Shaping an antibody Fv against a bacterial DUF4440 protein

A glutamate stands in a loop near the end of the target chain, a negative charge beside a run of strands rich in arginine. It belongs to a bacterial DUF4440 domain-containing protein, the target of the antibody Fv followed here. None of these antibodies was made or assayed, so every structure and binding effect is a prediction.

Target sequence: MYGDQRTIEGVFQNFKTSYLYKDTIAYGRLLSPDFVFIYRNYDKGVDASWGRDQDMISTAGLFNASQALELVWNDIIVSSGDSSLMDISRGFNLTITFNPYDIIRLQGRVNVRIRRDSTDIWRIIRWRDESNY

Starting heavy and light chains: VH: DVQLQESGPSLVKPSQTLSLTCSVTGDSIANKEWSWIRKFPGNRLEYMGYVKYEEYPNYNPSLKSRISITRDTSKNQYYLDLNSVTTEDTATYYCANLSKGYWGQGTLVTVSA VL: DIVLTQSPATLSVTPGNSVSLSCRASQSVINDLHWYQQKSHESPRLLIKYTSTLASGIPSRFSGSGSGTDFTLSINSVETEDFGMYFCQQDLLSPYTFGGGTKLEIK

Folding the sequences together gives this model.
Amino acid sequence: MYGDQRTIEGVFQNFKTSYLYKDTIAYGRLLSPDFVFIYRNYDKGVDASWGRDQDMISTAGLFNASQALELVWNDIIVSSGDSSLMDISRGFNLTITFNPYDIIRLQGRVNVRIRRDSTDIWRIIRWRDESNY
Amino acid sequence: DVQLQESGPSLVKPSQTLSLTCSVTGDSIANKEWSWIRKFPGNRLEYMGYVKYEEYPNYNPSLKSRISITRDTSKNQYYLDLNSVTTEDTATYYCANLSKGYWGQGTLVTVSA
Amino acid sequence: DIVLTQSPATLSVTPGNSVSLSCRASQSVINDLHWYQQKSHESPRLLIKYTSTLASGIPSRFSGSGSGTDFTLSINSVETEDFGMYFCQQDLLSPYTFGGGTKLEIK
């Protein structure tokens, strides 16, 4: 179920699996200490952001509030970079089941920046939400 | 080898719409950020906005509803429309892909009666 | 908006000497800080990406350093073709922004 985080696909697989099992420890291992989540403030037309601590809090809240989570990665749209730093744009589908009568389905897009450390572990340093909900 | 080239009028009257085209060769414009930047007299650069994906434009709020950036992937072109121009919009306009460092040659647009 | 403040505004240098140009961000841009050179009548030219990575084809006398809010472009042994304008630029948070520039001129 969990992949090898020394590979780029292992990062995406572990993200998926951490959502499936609602595993905040495994999710946290995907994020670098300098992680930033970026989204558009729709009312002001500018980007807003939060760091790793707030993202862990928000993700843990989602894991606790939901009965089930299923994340499916679509094919990579575009990637660029080198052996140590990659930007990857990728679509996903997320199904959030709060209860049998409250099921949310989201179709999203992300541009992630991932960085490989000196131990060859890839971690997400930037998650830019590019969804058009 | 990627090349960007701006085209459009060099003189626009106040209150009219400034319209520019960026023609891209050597790469597809799909799924990449394609930007417009302008340089004012006095060497101040302003990021105007970008388009990525069919429905993901992002505009500098200082330009609010005056700006529109659109694209045509079949022509491999993207466009700038800036409405209701004034003399303060006189600048050299560049199209660019900032992440790759690709820039057009720039086109001077003068807004004058 | 993230304001990038460059200093000094003008820097006079004799060819062969080394210089450092400063860029300070109003809030952290992590490592999403890039440096451009622009000579008269030319388009901007990317020198340094992601704080410290030399762009393709750029001489090794250029280097970048810093993190968060404080960034430096260094030119070791300035050459005559290096005179012109230098801009920092951030692309962490939209709207993306440029610094006001530093003019590097012959002393």

Positions are numbered sequentially along each chain, not by an antibody convention. Each round was compared with the parent sequence, meaning the best design up to that point.

Round 1. With E to D at position 55 of the heavy chain, the binder was predicted to hold the target more firmly. The glutamate in CDR-H2 had offered only a backbone hydrogen bond to target N132. Aspartate kept that bond, packed against N132 and formed a salt bridge with target R109. The shorter side chain apparently placed the same charge more usefully, and it was carried forward.

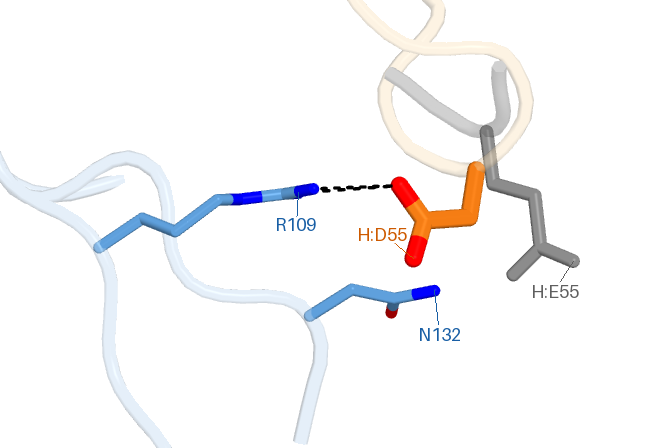
Heavy E55D near target R109 and N132, with the old side chain gray, the new one orange and target residues blue. Throughout, dashed lines are the polar contacts of just the one model drawn; some don't hold up in repeat predictions, and the text doesn't count them.

Round 2. The variant with Y to R at heavy position 56 was judged far worse in predicted binding and was dropped. The tyrosine had lain against target R40 and E130 and hydrogen-bonded to the backbone of target D129. Arginine touched only target Y42, and heavy K52 lost its hydrogen bond to target S89. A flexible, positive side chain was probably a poor substitute for a ring beside R40.

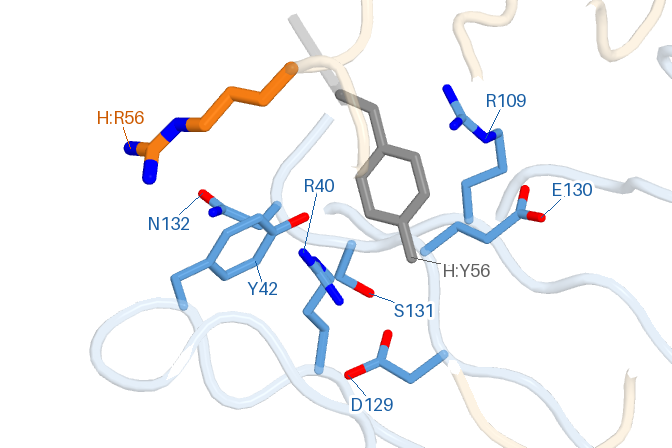
Heavy Y56R with target R40, Y42, R109 and D129 to N132.

Round 3. N to R at heavy position 31, together with Y to H at heavy position 50, probably meant a large loss in affinity, according to the prediction. N31 had rested on target I77, while Y50 had only grazed target R40. The variant could not be placed reliably on the target, so the contacts could not show which replacement was responsible. Neither was kept.

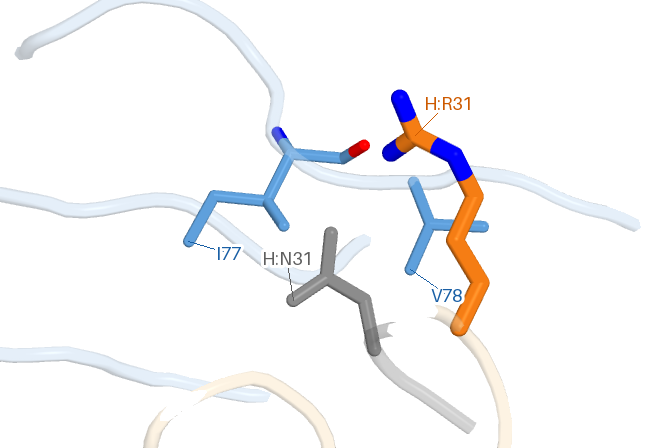
Heavy N31R near target I77 and V78, with the variant overlaid on the earlier design's pose.

Round 4. For Y to F at light position 50, the computed change in binding was negligible. The tyrosine in CDR-L2 had packed against target R113, and phenylalanine lay against both R113 and target L85. The ring therefore seemed sufficient without its hydroxyl. The parent sequence retained tyrosine.

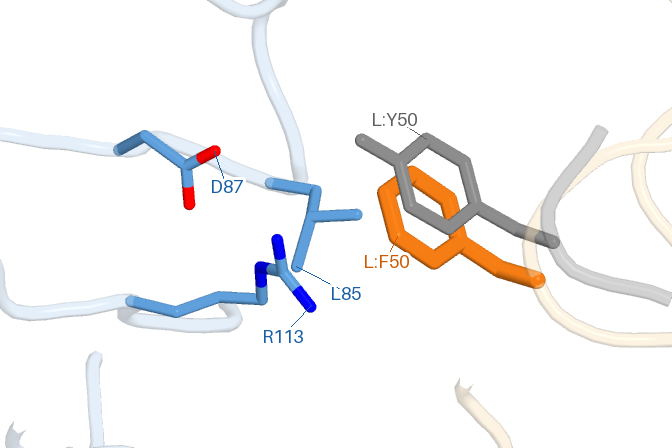
Light Y50F beside target L85, D87 and R113.

Round 5. A variant with P to R at heavy position 57 and D to N at light position 91 showed essentially no change in predicted affinity. The proline had brushed target R40, and arginine found no steady partner. The backbone hydrogen bonds from light positions 91 and 92 to target R128 disappeared, while heavy E33 gained a salt bridge to that arginine. Gains and losses may have cancelled, and the pair was set aside.

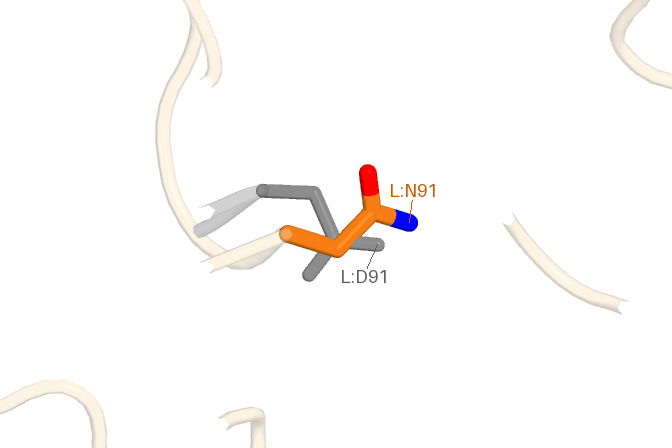
Light D91N, with no target residue near enough to be drawn.

Round 6. With N to D at heavy position 58 and I to V at light position 30, the modelled binder gripped the target more tightly. N58 had simply packed against target R40, whereas aspartate made a salt bridge with it. In CDR-L1, the smaller valine touched target R126 instead of V36, and light N31 and D32 gained a hydrogen bond and a salt bridge to R126, respectively. Better pairing with both arginines was a plausible explanation, though neither replacement was tried alone. Both entered the parent sequence.

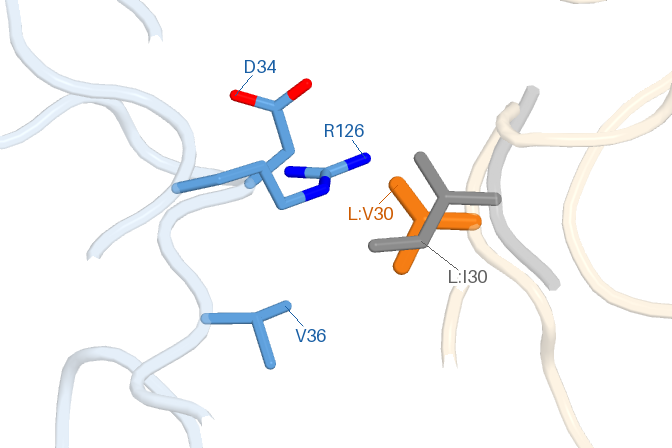
Light I30V among target D34, V36 and R126.

Round 7. The variant with N to D at light position 31 was judged about equal to the parent sequence in predicted binding. A hydrogen bond to target R126 became a salt bridge, but the new carboxylate also sat close to target D34. That repulsion may have offset the attraction, and the replacement was not adopted in this round.

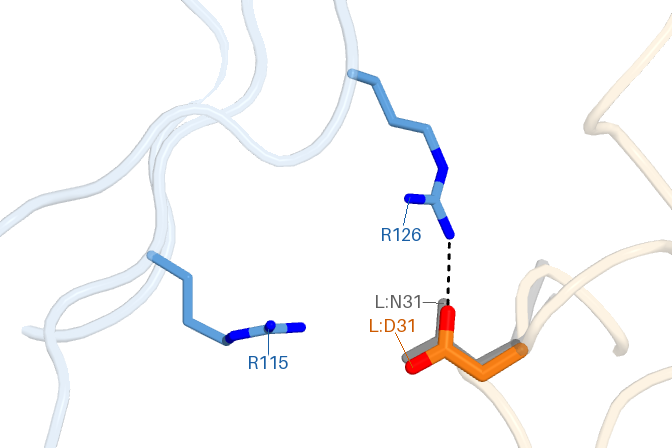
Light N31D near target R115 and R126.

Round 8. T to A at light position 51 probably made no real difference to modelled affinity. Neither residue kept a steady contact with the target, so trimming this CDR-L2 side chain had little to disturb. The parent sequence stayed as it was.

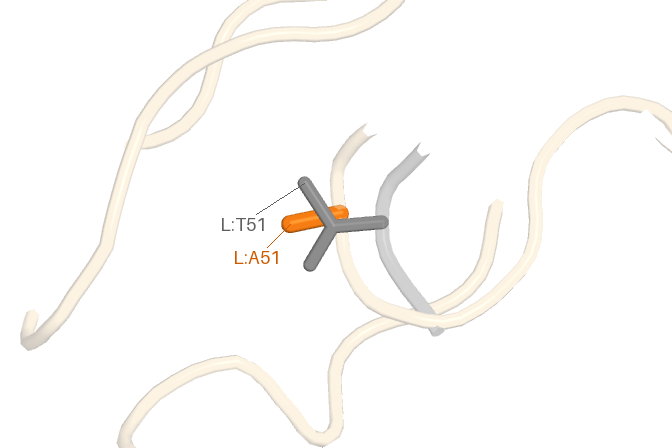
Light T51A, with no target residue within drawing range.

Round 9. For Y to Q at heavy position 56, P to T at light position 95 and Y to G at light position 96, the predicted change in binding was a large decrease. Heavy Y56 had packed against target E130 and Y133, light P95 had rested on target V46, and light Y96 had skimmed target R128. No dependable pose emerged once all three rings were gone. The loss echoed round 2 but could not be assigned to position 56 alone, and the variant was discarded.

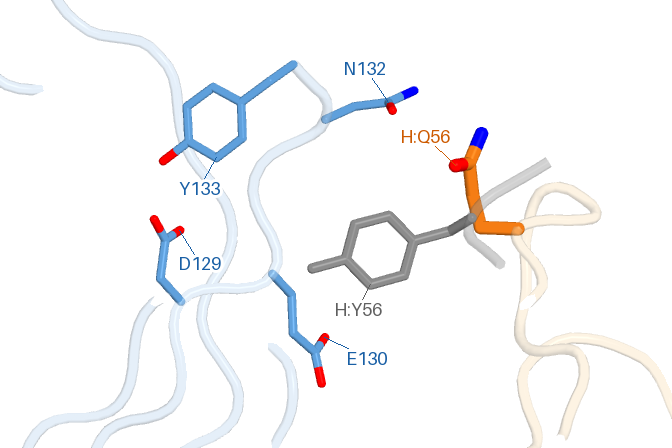
Heavy Y56Q with target D129, E130, N132 and Y133.

Round 10. A light chain variant with Y to N at position 50 and P to R at position 95 showed a large loss in computed affinity. Y50 had covered target L85 and R113 and hydrogen-bonded to the latter, while P95 had sat against target V46. The modelled complex was too uncertain to read new contacts from. Putting polar side chains against these two hydrophobic spots may have been costly, and neither replacement was retained.

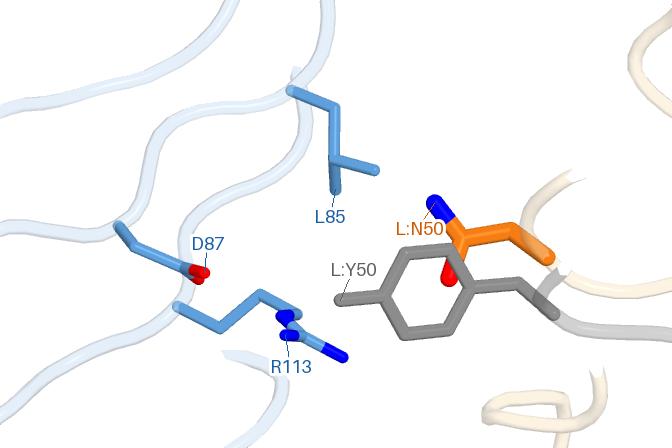
Light Y50N beside target L85, D87 and R113.

Round 11. With D to E at light position 32, the binder was expected to hold the target far less firmly. Both acids formed salt bridges with target R113 and R126, but with glutamate, light V30 and N31 lost their contacts with R126. The extra methylene may have pushed CDR-L1 out of register, although the contacts explained the size of the drop only partly. Aspartate stayed.

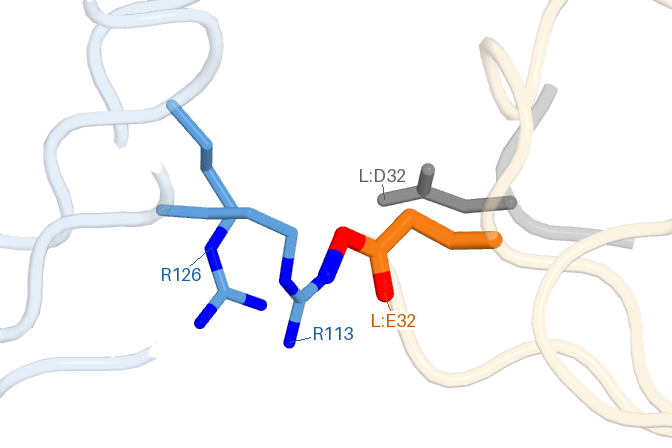
Light D32E with target R113 and R126.

Round 12. The variant combining P to Y at heavy position 57, N to D at light position 31 and T to A at light position 51 was judged better in predicted binding. Where proline had only grazed target R40, Y57 made a backbone hydrogen bond to it, and heavy Y56 gained a hydrogen bond to R40 as well. Light D31 again paired with target R126 near D34, and light A51 stayed clear of the target. Each light replacement had been neutral alone, which pointed toward Y57, though a combined effect could not be excluded. All three were carried forward.

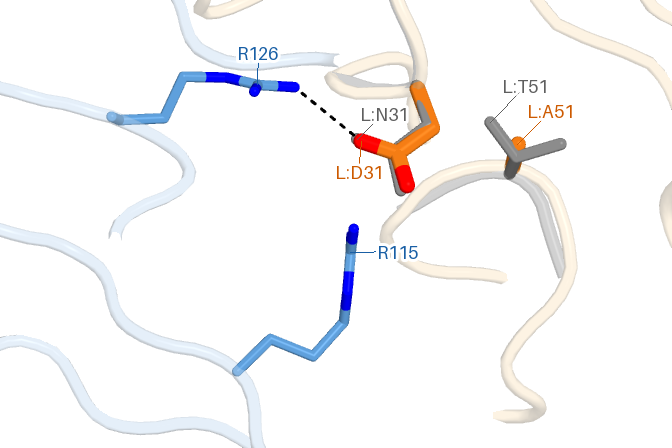
Light N31D and T51A, shown with target R115 and R126.

Round 13. Y to D at heavy position 53 probably brought a large loss in modelled affinity. The tyrosine had packed against target I77, S89, R109 and E130, with hydrogen bonds to S89 and E130. Aspartate traded all of this for one salt bridge to R109, while heavy D55 lost its own bridge to that residue. The new charge pair evidently could not make up for a well-seated ring, and it was rejected.

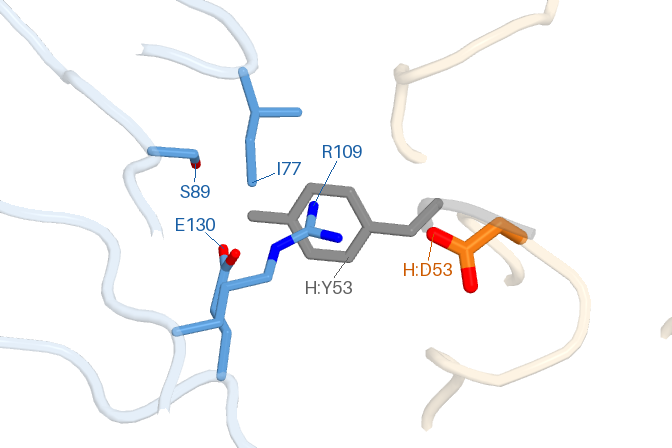
Heavy Y53D among target I77, S89, R109 and E130.

Round 14. For K to R at heavy position 52, Y to F at heavy position 57 and S to Y at light position 94, the computed change in binding was a decrease. R52 kept the salt bridge to target E130 but came close to the like charge of target R109. F57 lacked the backbone bond to target R40, and heavy Y53 lost its hydrogen bond to E130. Light Y94 preserved the backbone bonds to target D47 and added packing against R40. The disturbance around CDR-H2 may have outweighed that addition, and the trio was dropped.

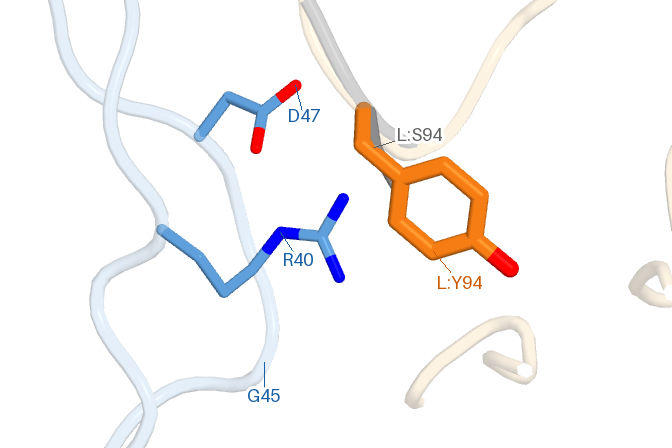
Light S94Y near target R40, G45 and D47.

Round 15. A variant with Y to D at heavy position 53, Y to F at heavy position 56 and Y to W at light position 96 showed a large loss in predicted affinity. D53 again made only a salt bridge to target R109. F56 still lay against target E130 but lacked the hydrogen bond to R40, and W96 lost the faint contact with target R128. Because D53 alone had been so damaging, little could be learned about the other two. None was kept.

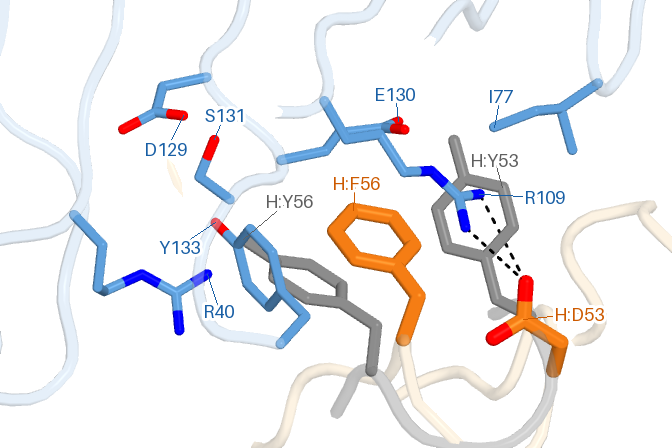
Heavy Y56F and Y53D with target R40, I77, R109, D129, E130, S131 and Y133.

Round 16. With Y to L at heavy position 53 and Y to D at light position 50, the modelled hold on the target was far weaker. Leucine still reached target I77 and made a backbone hydrogen bond to R109, but the bonds to S89 and E130 were gone. Light D50 hardly met target L85 or R113, despite having a charge opposite to the arginine's. Both sites probably needed the reach of an aromatic ring, though the two effects were not separated. The tyrosines stayed.

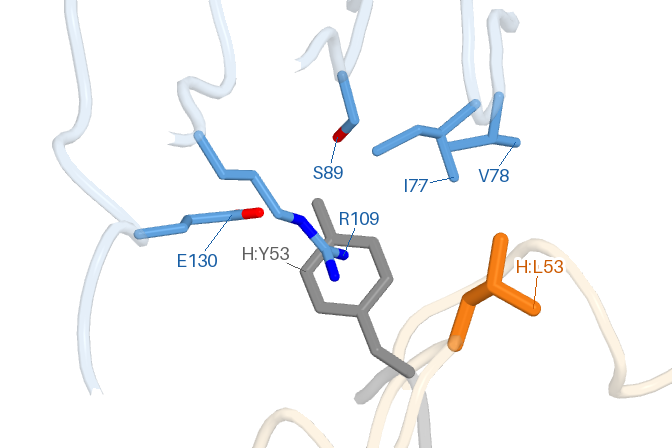
Heavy Y53L among target I77, V78, S89, R109 and E130.

Round 17. The variant with Y to M at heavy position 57, Y to F at heavy position 59 and L to H at light position 93 was judged worse in predicted binding. M57 lost the backbone bond to target R40, and F59 lost a marginal contact with target G45. H93 left target I38, stayed against D47, and reached A48 and S49, hydrogen-bonding to the serine. That new bond may not have repaid the losses, and the variant was set aside.

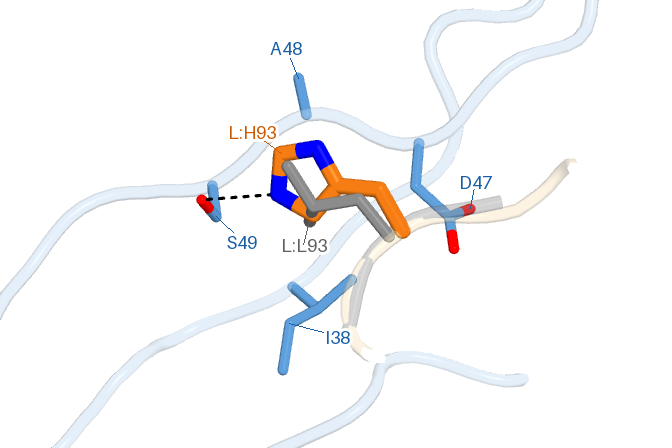
Light L93H with target I38, D47, A48 and S49.

The best design overall came from round 12. It carried heavy D55, Y57 and D58 with light V30, D31 and A51. Its predicted binding was far better than that of the starting design, and its interface was modelled with confidence.

Final heavy and light chains: VH: DVQLQESGPSLVKPSQTLSLTCSVTGDSIANKEWSWIRKFPGNRLEYMGYVKYEDYYDYNPSLKSRISITRDTSKNQYYLDLNSVTTEDTATYYCANLSKGYWGQGTLVTVSA VL: DIVLTQSPATLSVTPGNSVSLSCRASQSVVDDLHWYQQKSHESPRLLIKYASTLASGIPSRFSGSGSGTDFTLSINSVETEDFGMYFCQQDLLSPYTFGGGTKLEIK

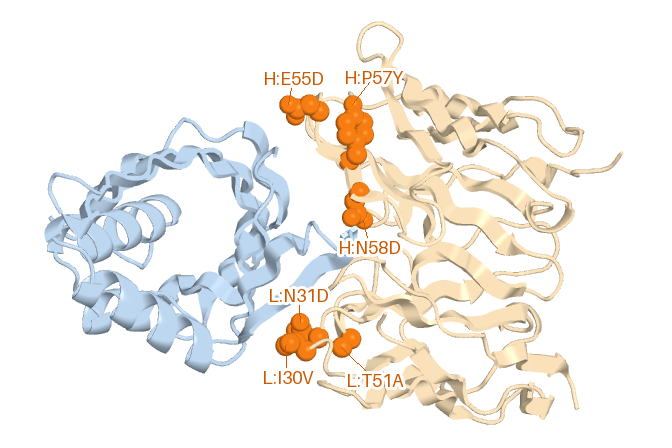
The whole final complex, with the target pale blue, the binder pale orange and side chains that differ from the start as orange spheres.

The predictions favored short acids facing the target's arginines: heavy D55 at R109, heavy D58 at R40, and light D32 at R113 and R126. At heavy 55 and light 32, aspartate did better than glutamate, so length mattered along with charge. Target E130 was met by heavy K52 and the tyrosines at heavy 53 and 56, with Y53 also spanning target I77, S89 and R109. Tyrosine was preferred at heavy 57 too, with less certainty, since it was only tried in combination.

On the light chain, the models favored an aromatic ring at position 50 over target L85 and R113, and either tyrosine or phenylalanine served. The best design also kept CDR-L3's backbone bonds to target R128 and D47, with light L93 against target I38 and light P95 against target V46. The predictions argued against lengthening light D32, putting arginine at heavy 56, or giving up a well-packed ring for an acid simply because a target arginine lay nearby.